Biochemist: An alanine flanked by two cysteines sits in a strand of our target, a cyanovirin-N domain-containing protein from Hymenochaetales, and a 65-residue minibinder is modelled against it.

The target sequence is MKFFATPLVTFIFGLGALGATIRSNQGSTANTKNSGLDRCPTAYVVSTQIIQAGSISINRSTYACPDDSLRQALQTPPPASKNISSNAFGRRELVQKRNAAECRNAAPECQCGQSFQCACQNVTAEAPVPTDCASLISSTSVIAQAAGASFLVEPDNFELISFGTCALEWTNLGCDTLEYCWDELGDTGGVVNQLCFEEGGGTAAACSADDDLWLLQSLRVGS

The starting binder is MLFLLGFFNGLFYHIMKKAFREYRELKEKFKDFSEEEFRSTKEFKEFMKEASKVFKKFNATFIPV

Co-folded model of the target and the binder:
């Protein structure tokens, strides 16, 4: 009795792109917990692509969760609607505005520059290899230059980029399409790579926006 | 034992978010301090000590950002 979980997941993604788009070890994700894939068993692939960032091939996938499983698993209520102020006012610091200038949309749809807090957790036996994360992180600047500074994520969707053993997963927990910046994804990934993986703080990392609209995770994938 | 840790993912998320809110409130209270001054306060050190105790129960570490 070896692996019994892989065939159905692979078949569900199947647009005949299984071998081409999933050249990673994702068919065996037994070491990946706290992912949107674990929280939403009905999640399906919206798109998959391989991105060349110099000599490095980055796997990028967009997943949609067609029900409330992500919100229920995280038990995250929508932001209070009467509270349009804190994010929309941008009363924070103008430092957030430097990154916000890379957005095509205004706050709160633009989440670039949004404050967040992070934690490490020991979820898998091993962390992502820190140099795999460093490569993934450095590739976000290449992606920004080639594909535009930001990316959009629809409600209950999550973006997953990966290289080697390292994945960064960004989940939209809000009710509207959100915009996030590639450079910030890389910068935040770098902070947790240092503190969680290089310094031994944990085998996984999570960062949550102060307005509760998104969750960024860094997770081990593959072997 | 590893099954129990997996079953508490949602519970840890709530614990994490509570600590994040408390930290934000603490930062707001000391917003006139530089980051170095804030991290030197007794209040910051006490928060980190308590957060570490709670997070350890979930094999987790609070990252002061």
């Amino acid at each position: 009795m070896k692996f019994f979980a892989t065939p159905l997941v692979t078949f569900i993604f199947g647009l005949g792109a299984l071998g081409a788009t999933i050249r990673s070890n994702q068919g065996s994700t037994a070491n990946t917990k706290n992912s949107g894939l674990d929280r939403c068993p009905t999640a399906y692939v919206v798109s998959t692509q391989i991105i060349q960032a110099g000599s490095i091939s980055i796997n990028r996938s967009t997943y949609a969760c067609p029900d409330d499983s992500l919100r229920q698993a995280l038990q995250t209520p929508p932001p209070a609607s009467k509270n349009i102020s804190s994010n929309a006012f941008g009363r924070r610091e103008l430092v957030q505005k430097r990154n916000a200038a890379e957005c095509r949309n205004a706050a709160p749809e633009c989440q670039c520059g949004q404050s967040f807090q992070c934690a490490c957790q020991n979820v898998t036996a091993e962390a992502p290899v820190p140099t795999d994360c460093a490569s993934l992180i450095s590739s976000t600047s290449v992606i920004a230059q080639a594909a535009g500074a930001s990316f959009l994520v629809e409600p209950d969707n999550f973006e997953l980029i990966s290289f080697g053993t390292c994945a960064l997963e960004w989940t939209n927990l809000g009710c509207d399409t959100l915009e996030y910046c590639w450079d910030e994804l890389g910068d935040t990934g770098g902070v947790v790579n240092q503190l969680c993986f290089e310094e031994g703080g944990g085998t996984a990392a999570a960062c949550s926006a102060d307005d509760d609209l998104w969750l960024l995770q860094s997770l081990r994938v593959g072997s | 034992m590893l099954f129990l840790l997996g079953f508490f993912n949602g519970l840890f998320y709530h614990i994490m978010k509570k600590a994040f809110r408390e930290y934000r409130e603490l930062k707001e209270k000391f917003k006139d301090f530089s980051e170095e001054e804030f991290r030197s306060t007794k209040e910051f050190k006490e928060f980190m000590k308590e957060a570490s105790k709670v997070f350890k129960k979930f094999n987790a570490t609070f990252i002061p950002v």

How do they meet?

Structural biologist: That alanine is the target's A119, covered by the binder's M16, F20 and F55. Binder T61 and I63 form backbone hydrogen bonds with the flanking C120 and C118, pairing strand with strand. All structures and outcomes here are computed, and none is measured.

Biochemist: Each step alters the parent sequence, the best binder so far. Take F55L, in the third helix, where phenylalanine rests on target A119. How does its predicted affinity compare?

Structural biologist: It falls far short, and no reliable complex emerges. Leucine is still hydrophobic, but it may be too short to fill the space over such a small target residue.

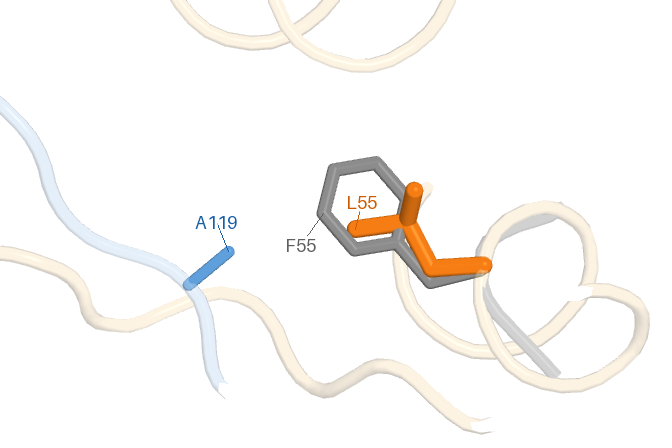
F55L beside target A119, with the old side chain gray, the new one orange and target residues blue, as in all close-ups. The close-ups each come from a single predicted structure, whose polar contacts are dashed; the text goes by what most predictions agree on, which may be fewer bonds.

Biochemist: R24, in the first helix, forms a salt bridge with target D210. Is R24E a predicted upgrade or downgrade?

Structural biologist: A large downgrade, leaving the binder's position uncertain. Reversing the charge puts one carboxylate near another, probably turning attraction into repulsion.

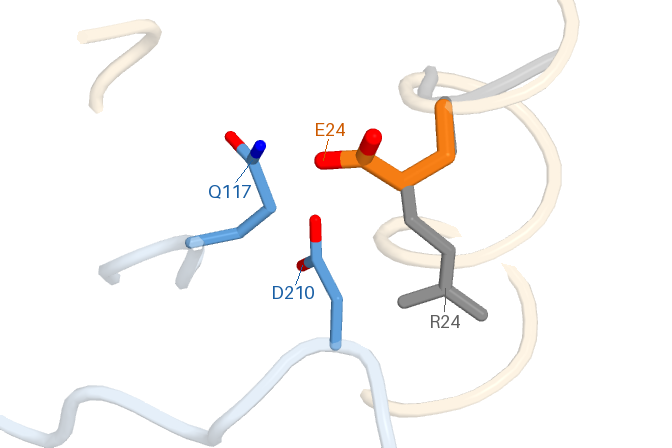
R24E with target Q117 and D210.

Biochemist: H14, also in the first helix, only grazes target Q75. Is the computed effect of H14P positive, negative or null?

Structural biologist: Positive, so it enters the parent sequence. P14 packs against Q75, and binder N9 gains a hydrogen bond to target Q121. Proline usually disrupts helices, but here a local adjustment may seat this stretch better.

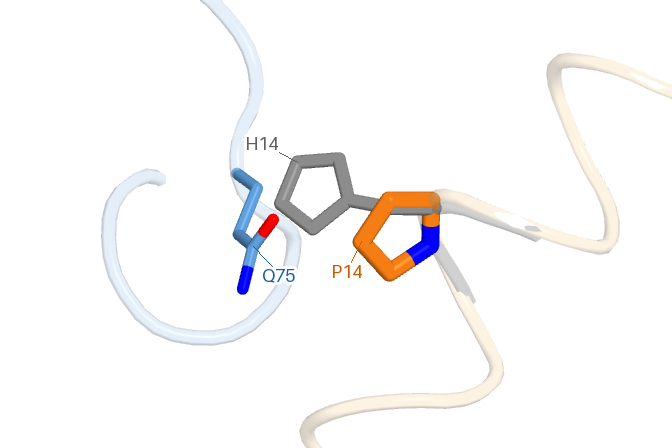
H14P beside target Q75.

Biochemist: F62, in the binder's strand, brushes target Q117 and C118. Does F62V lose or gain predicted affinity?

Structural biologist: It loses a great deal, with no dependable placement. Valine suits strands, and such light contacts hardly explain the loss. Perhaps the ring supports the binder's own fold.

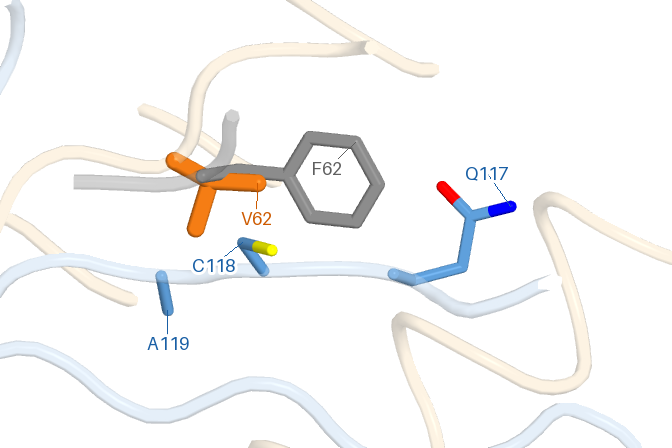
F62V with target Q117, C118 and A119.

Biochemist: F12, in the first helix, lies against target Q121. Explain what F12Q does to modelled binding.

Structural biologist: It impairs binding severely, and the docking becomes uncertain. The ring offers Q121 a broad, flat surface that a flexible, polar glutamine probably cannot supply.

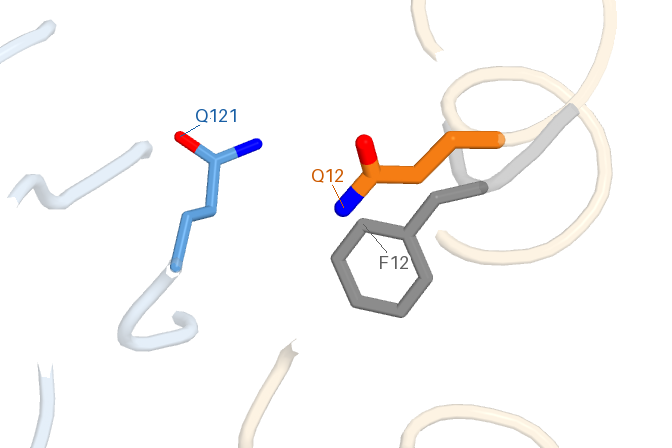
F12Q beside target Q121.

Biochemist: K17 hydrogen-bonds to target S208 and forms a salt bridge with D212, while Y23 touches target Q117 and F55 covers A119. Would K17E, Y23M and F55Y together be a predicted gain or loss?

Structural biologist: A large loss, without a credible pose. Glutamate could repel D212, methionine removes a ring, and tyrosine brings a hydroxyl into nonpolar packing. The blame cannot be assigned to any one.

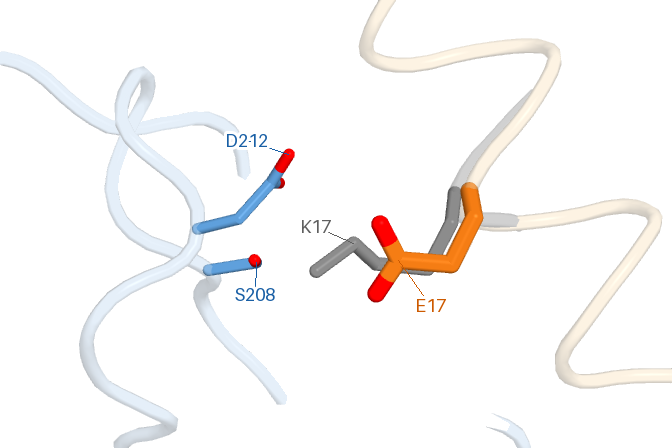
K17E with target S208 and D212.

Biochemist: L5, in the binder's opening loop, packs against target V123. How does L5N compare with the parent sequence in predicted affinity?

Structural biologist: It outperforms it and is carried forward. N5 only skims target N34, but the binder shifts and its F7 meets target A205 and A206. Binder N9 loses its hydrogen bonds to target N34 and Q121, and P14 leaves Q75. The benefit may come from that repositioning more than from any asparagine contact.

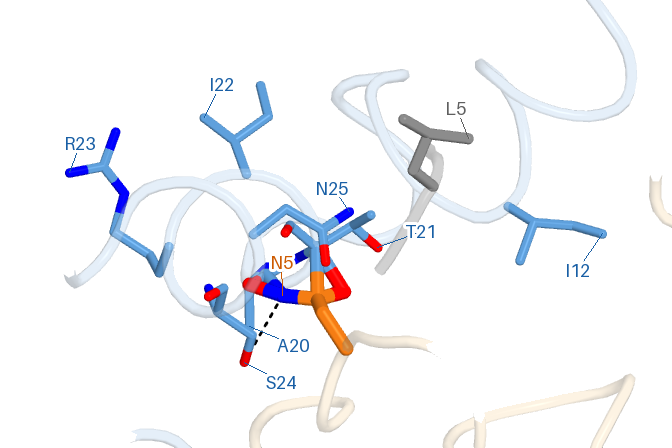
L5N with target I12 and the stretch from A20 to N25.

Biochemist: N59, just before the binder's strand, shares a backbone hydrogen bond with target N122. Is N59D a predicted upgrade or downgrade?

Structural biologist: Neither; a sideways move, and it is not adopted. D59 keeps that bond and packs against N122. As the pose shifts, binder P14 regains target Q75 while F7 leaves A205 and A206. A backbone bond plausibly tolerates two side chains so alike in shape.

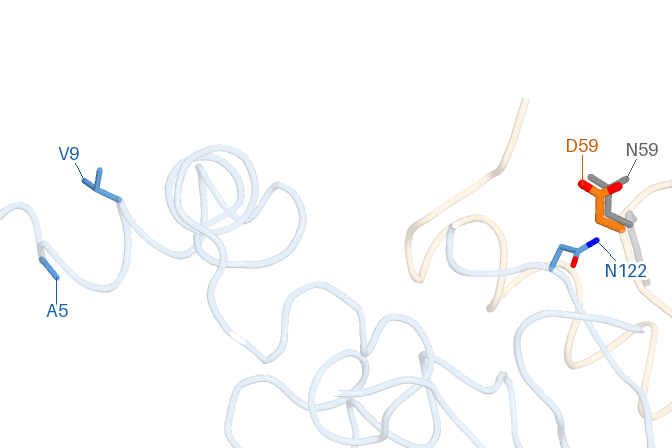
N59D with target A5, V9 and N122.

Biochemist: Back to F62 and its light touch on target Q117 and C118. Is the computed effect of F62Q positive, negative or null?

Structural biologist: Strongly negative, with no convincing complex. Both a small hydrophobic residue and a polar one fare badly here, suggesting that the ring's bulk matters, possibly for holding the strand in place.

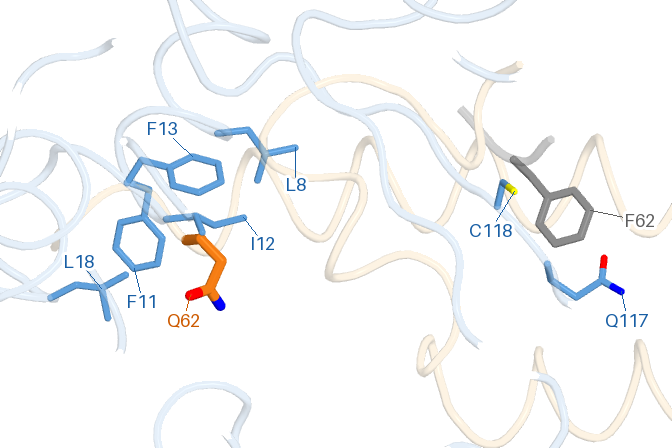
F62Q with target residues including F11, I12, Q117 and C118.

Biochemist: F20, in the first helix, spans target Q117, C118, A119 and S208. Does F20L lose or gain predicted affinity?

Structural biologist: It loses heavily, and its placement is unresolved. A branched leucine probably cannot cover this patch as a flat ring does.

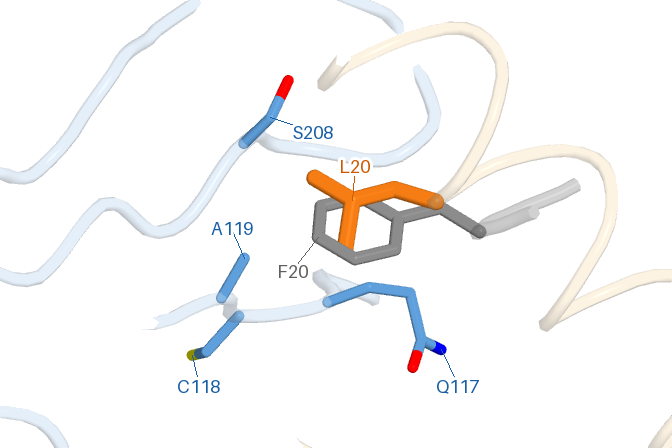
F20L with target Q117, C118, A119 and S208.

Biochemist: Y13 packs against target L74, K27 sits near the like charge of target R92, and D32 grazes target R91. Explain what Y13K, K27W and D32W together do to modelled binding.

Structural biologist: They impair it greatly, leaving no trustworthy pose. Any relief of repulsion at position 27 may be outweighed by losing the ring on L74 or adding two bulky tryptophans, but these effects cannot be separated.

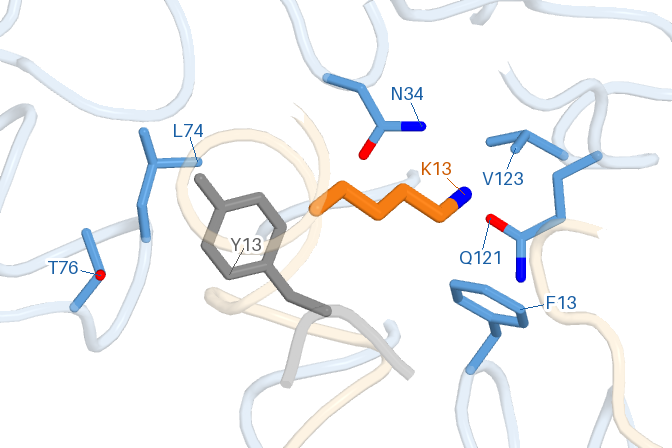
Y13K with target residues including N34, L74 and T76.

Biochemist: F58, in the third helix, has a backbone hydrogen bond with target Q121. Would F58V be a predicted gain or loss?

Structural biologist: A large loss. V58 makes no lasting target contact, and the binder moves. Its Y13 gains hydrogen bonds to target R39 and Q217 and its F55 settles on A119, but M16 leaves A119 and F7 leaves A205 and A206. The ring may brace the backbone that meets Q121.

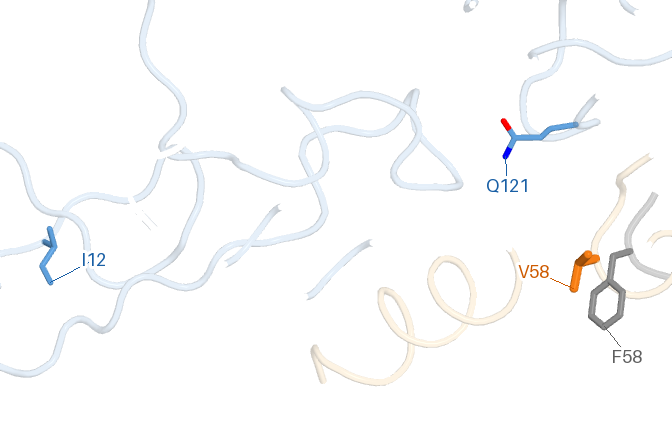
F58V with target I12 and Q121.

Biochemist: I63 pairs its backbone with target C118 and packs against C118, A119, C120 and L195. How does I63F compare in predicted affinity?

Structural biologist: It falls far below the parent sequence. The pose changes, and F63 instead forms a backbone bond with target T21 and packs against target R23. Binder M16 and F20 lose A119, and K17 loses its packing on S208. The original space probably fits isoleucine but cannot take a ring.

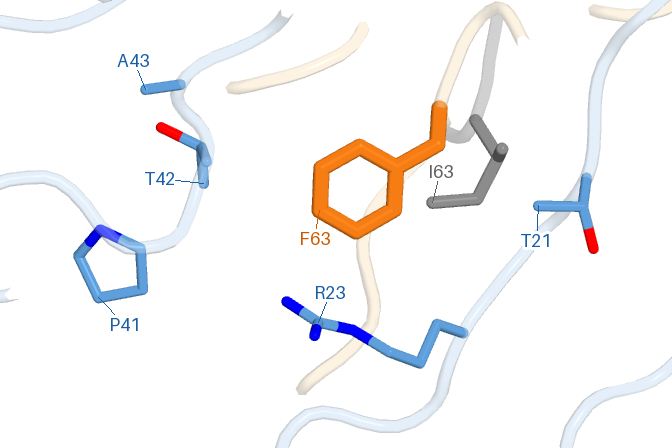
F63 of the I63F variant with target T21, R23, P41, T42 and A43.

Biochemist: K57, in the third helix, has no consistent contact with the target. Is K57W a predicted upgrade or downgrade?

Structural biologist: A steep downgrade, with the docking left in doubt. The contacts do not explain it, though a large aromatic replacing a charged residue might disturb the binder's own packing.

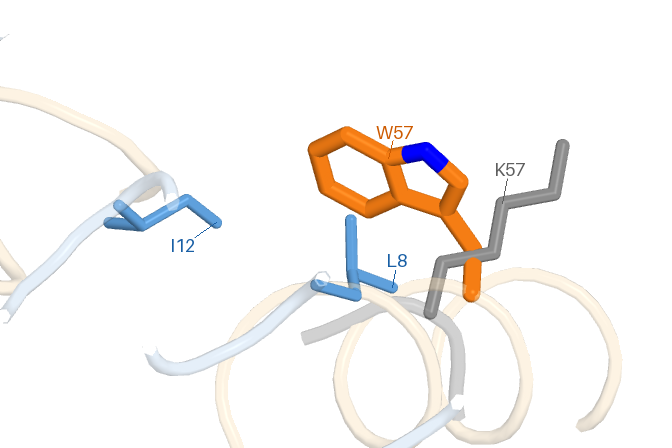
K57W with target L8 and I12.

Biochemist: Return to F20, over target Q117, C118, A119 and S208. Is the computed effect of F20Y positive, negative or null?

Structural biologist: Sharply negative, and no clear pose forms. The added hydroxyl may lack room or a hydrogen-bonding partner. Taken with leucine, this suggests a close fit to phenylalanine itself.

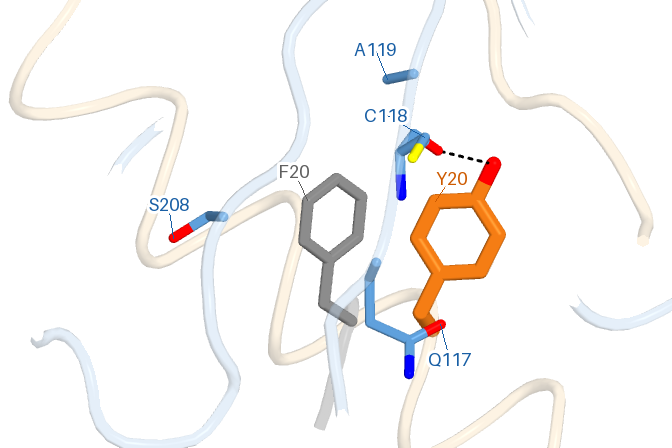
F20Y with target Q117, C118, A119 and S208.

Biochemist: At F58, whose backbone bonds to target Q121, does F58A lose or gain predicted affinity?

Structural biologist: It loses substantially, with no secure placement. Alanine favors helices, so valine's poor helix propensity is unlikely to be the whole story. Both substitutions remove bulk that probably supports this corner of the binder.

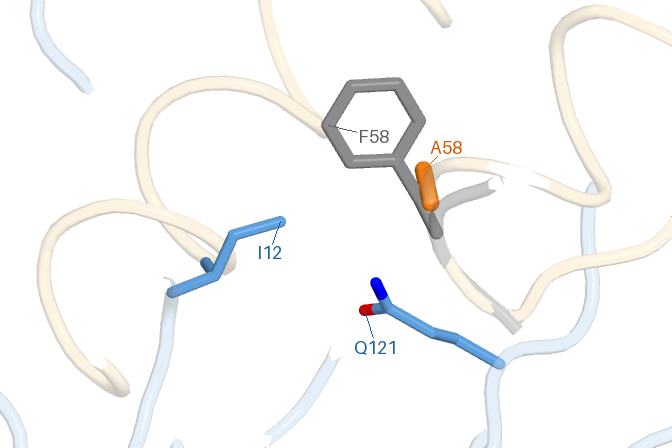
F58A with target I12 and Q121.

Biochemist: In the first helix, F8 packs against target L74, A206 and Q217, while E28 makes no stable target contact. N59 has its backbone bond to target N122. Explain what F8L, E28D and N59D together do to modelled binding.

Structural biologist: They enhance it, and all three are kept. The pose shifts, L8 only brushes target R39 and Q121, and D28 stays clear of the target. D59 retains the backbone bond, adding another hydrogen bond and packing with N122. That may help, but N59D alone makes little difference, so the credit belongs to the combination.

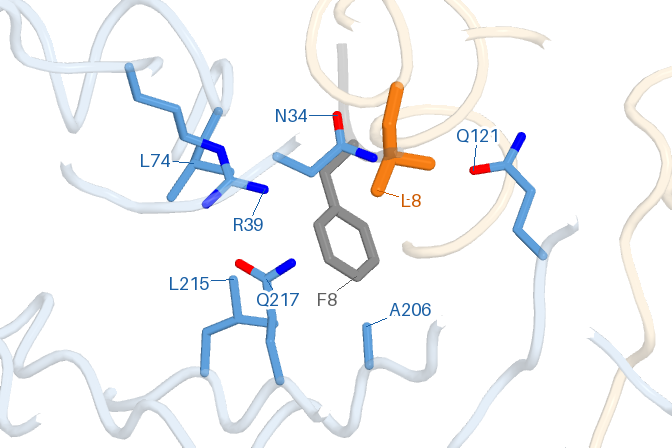
F8L with target residues including R39, L74, Q121, A206 and Q217.

Biochemist: Which design comes out best overall?

Structural biologist: That one, carrying L5N, F8L, H14P, E28D and N59D. It is predicted to bind far better than the starting binder, with a confidently modelled interface.

Its sequence is MLFLNGFLNGLFYPIMKKAFREYRELKDKFKDFSEEEFRSTKEFKEFMKEASKVFKKFDATFIPV

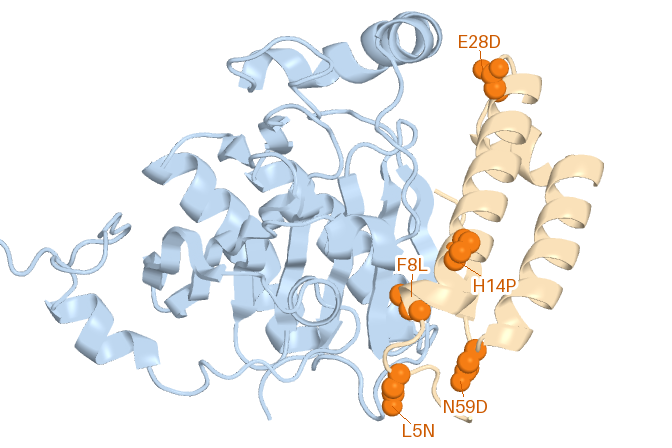
The final complex, with the target pale blue, the binder pale orange and side chains differing from the start as orange spheres.

Biochemist: What does this target want from a binder?

Structural biologist: The predictions favor a strand pairing through binder T61 and I63 with target C120 and C118, extended by D59 against target N122. Position 63 suits a branched aliphatic residue reaching target L195. They favor nonpolar cover over target A119 from M16, F20 and F55, phenylalanine at 12 against target Q121, and positive side chains near target D210 and D212. Support is firmer for R24 than for K17, which changes only alongside other substitutions, as do Y13 on target L74 and Y23 on target Q117. Phenylalanines 58 and 62 appear worth keeping despite little direct side-chain contact.

They disfavor shrinking the rings at 20, 55, 58 or 62, a polar residue at 12, a hydroxyl at 20, a ring at 63, tryptophan at 57 and an acid at 24. The room for predicted improvement lies around the edges of that core, particularly near the binder's N-terminus.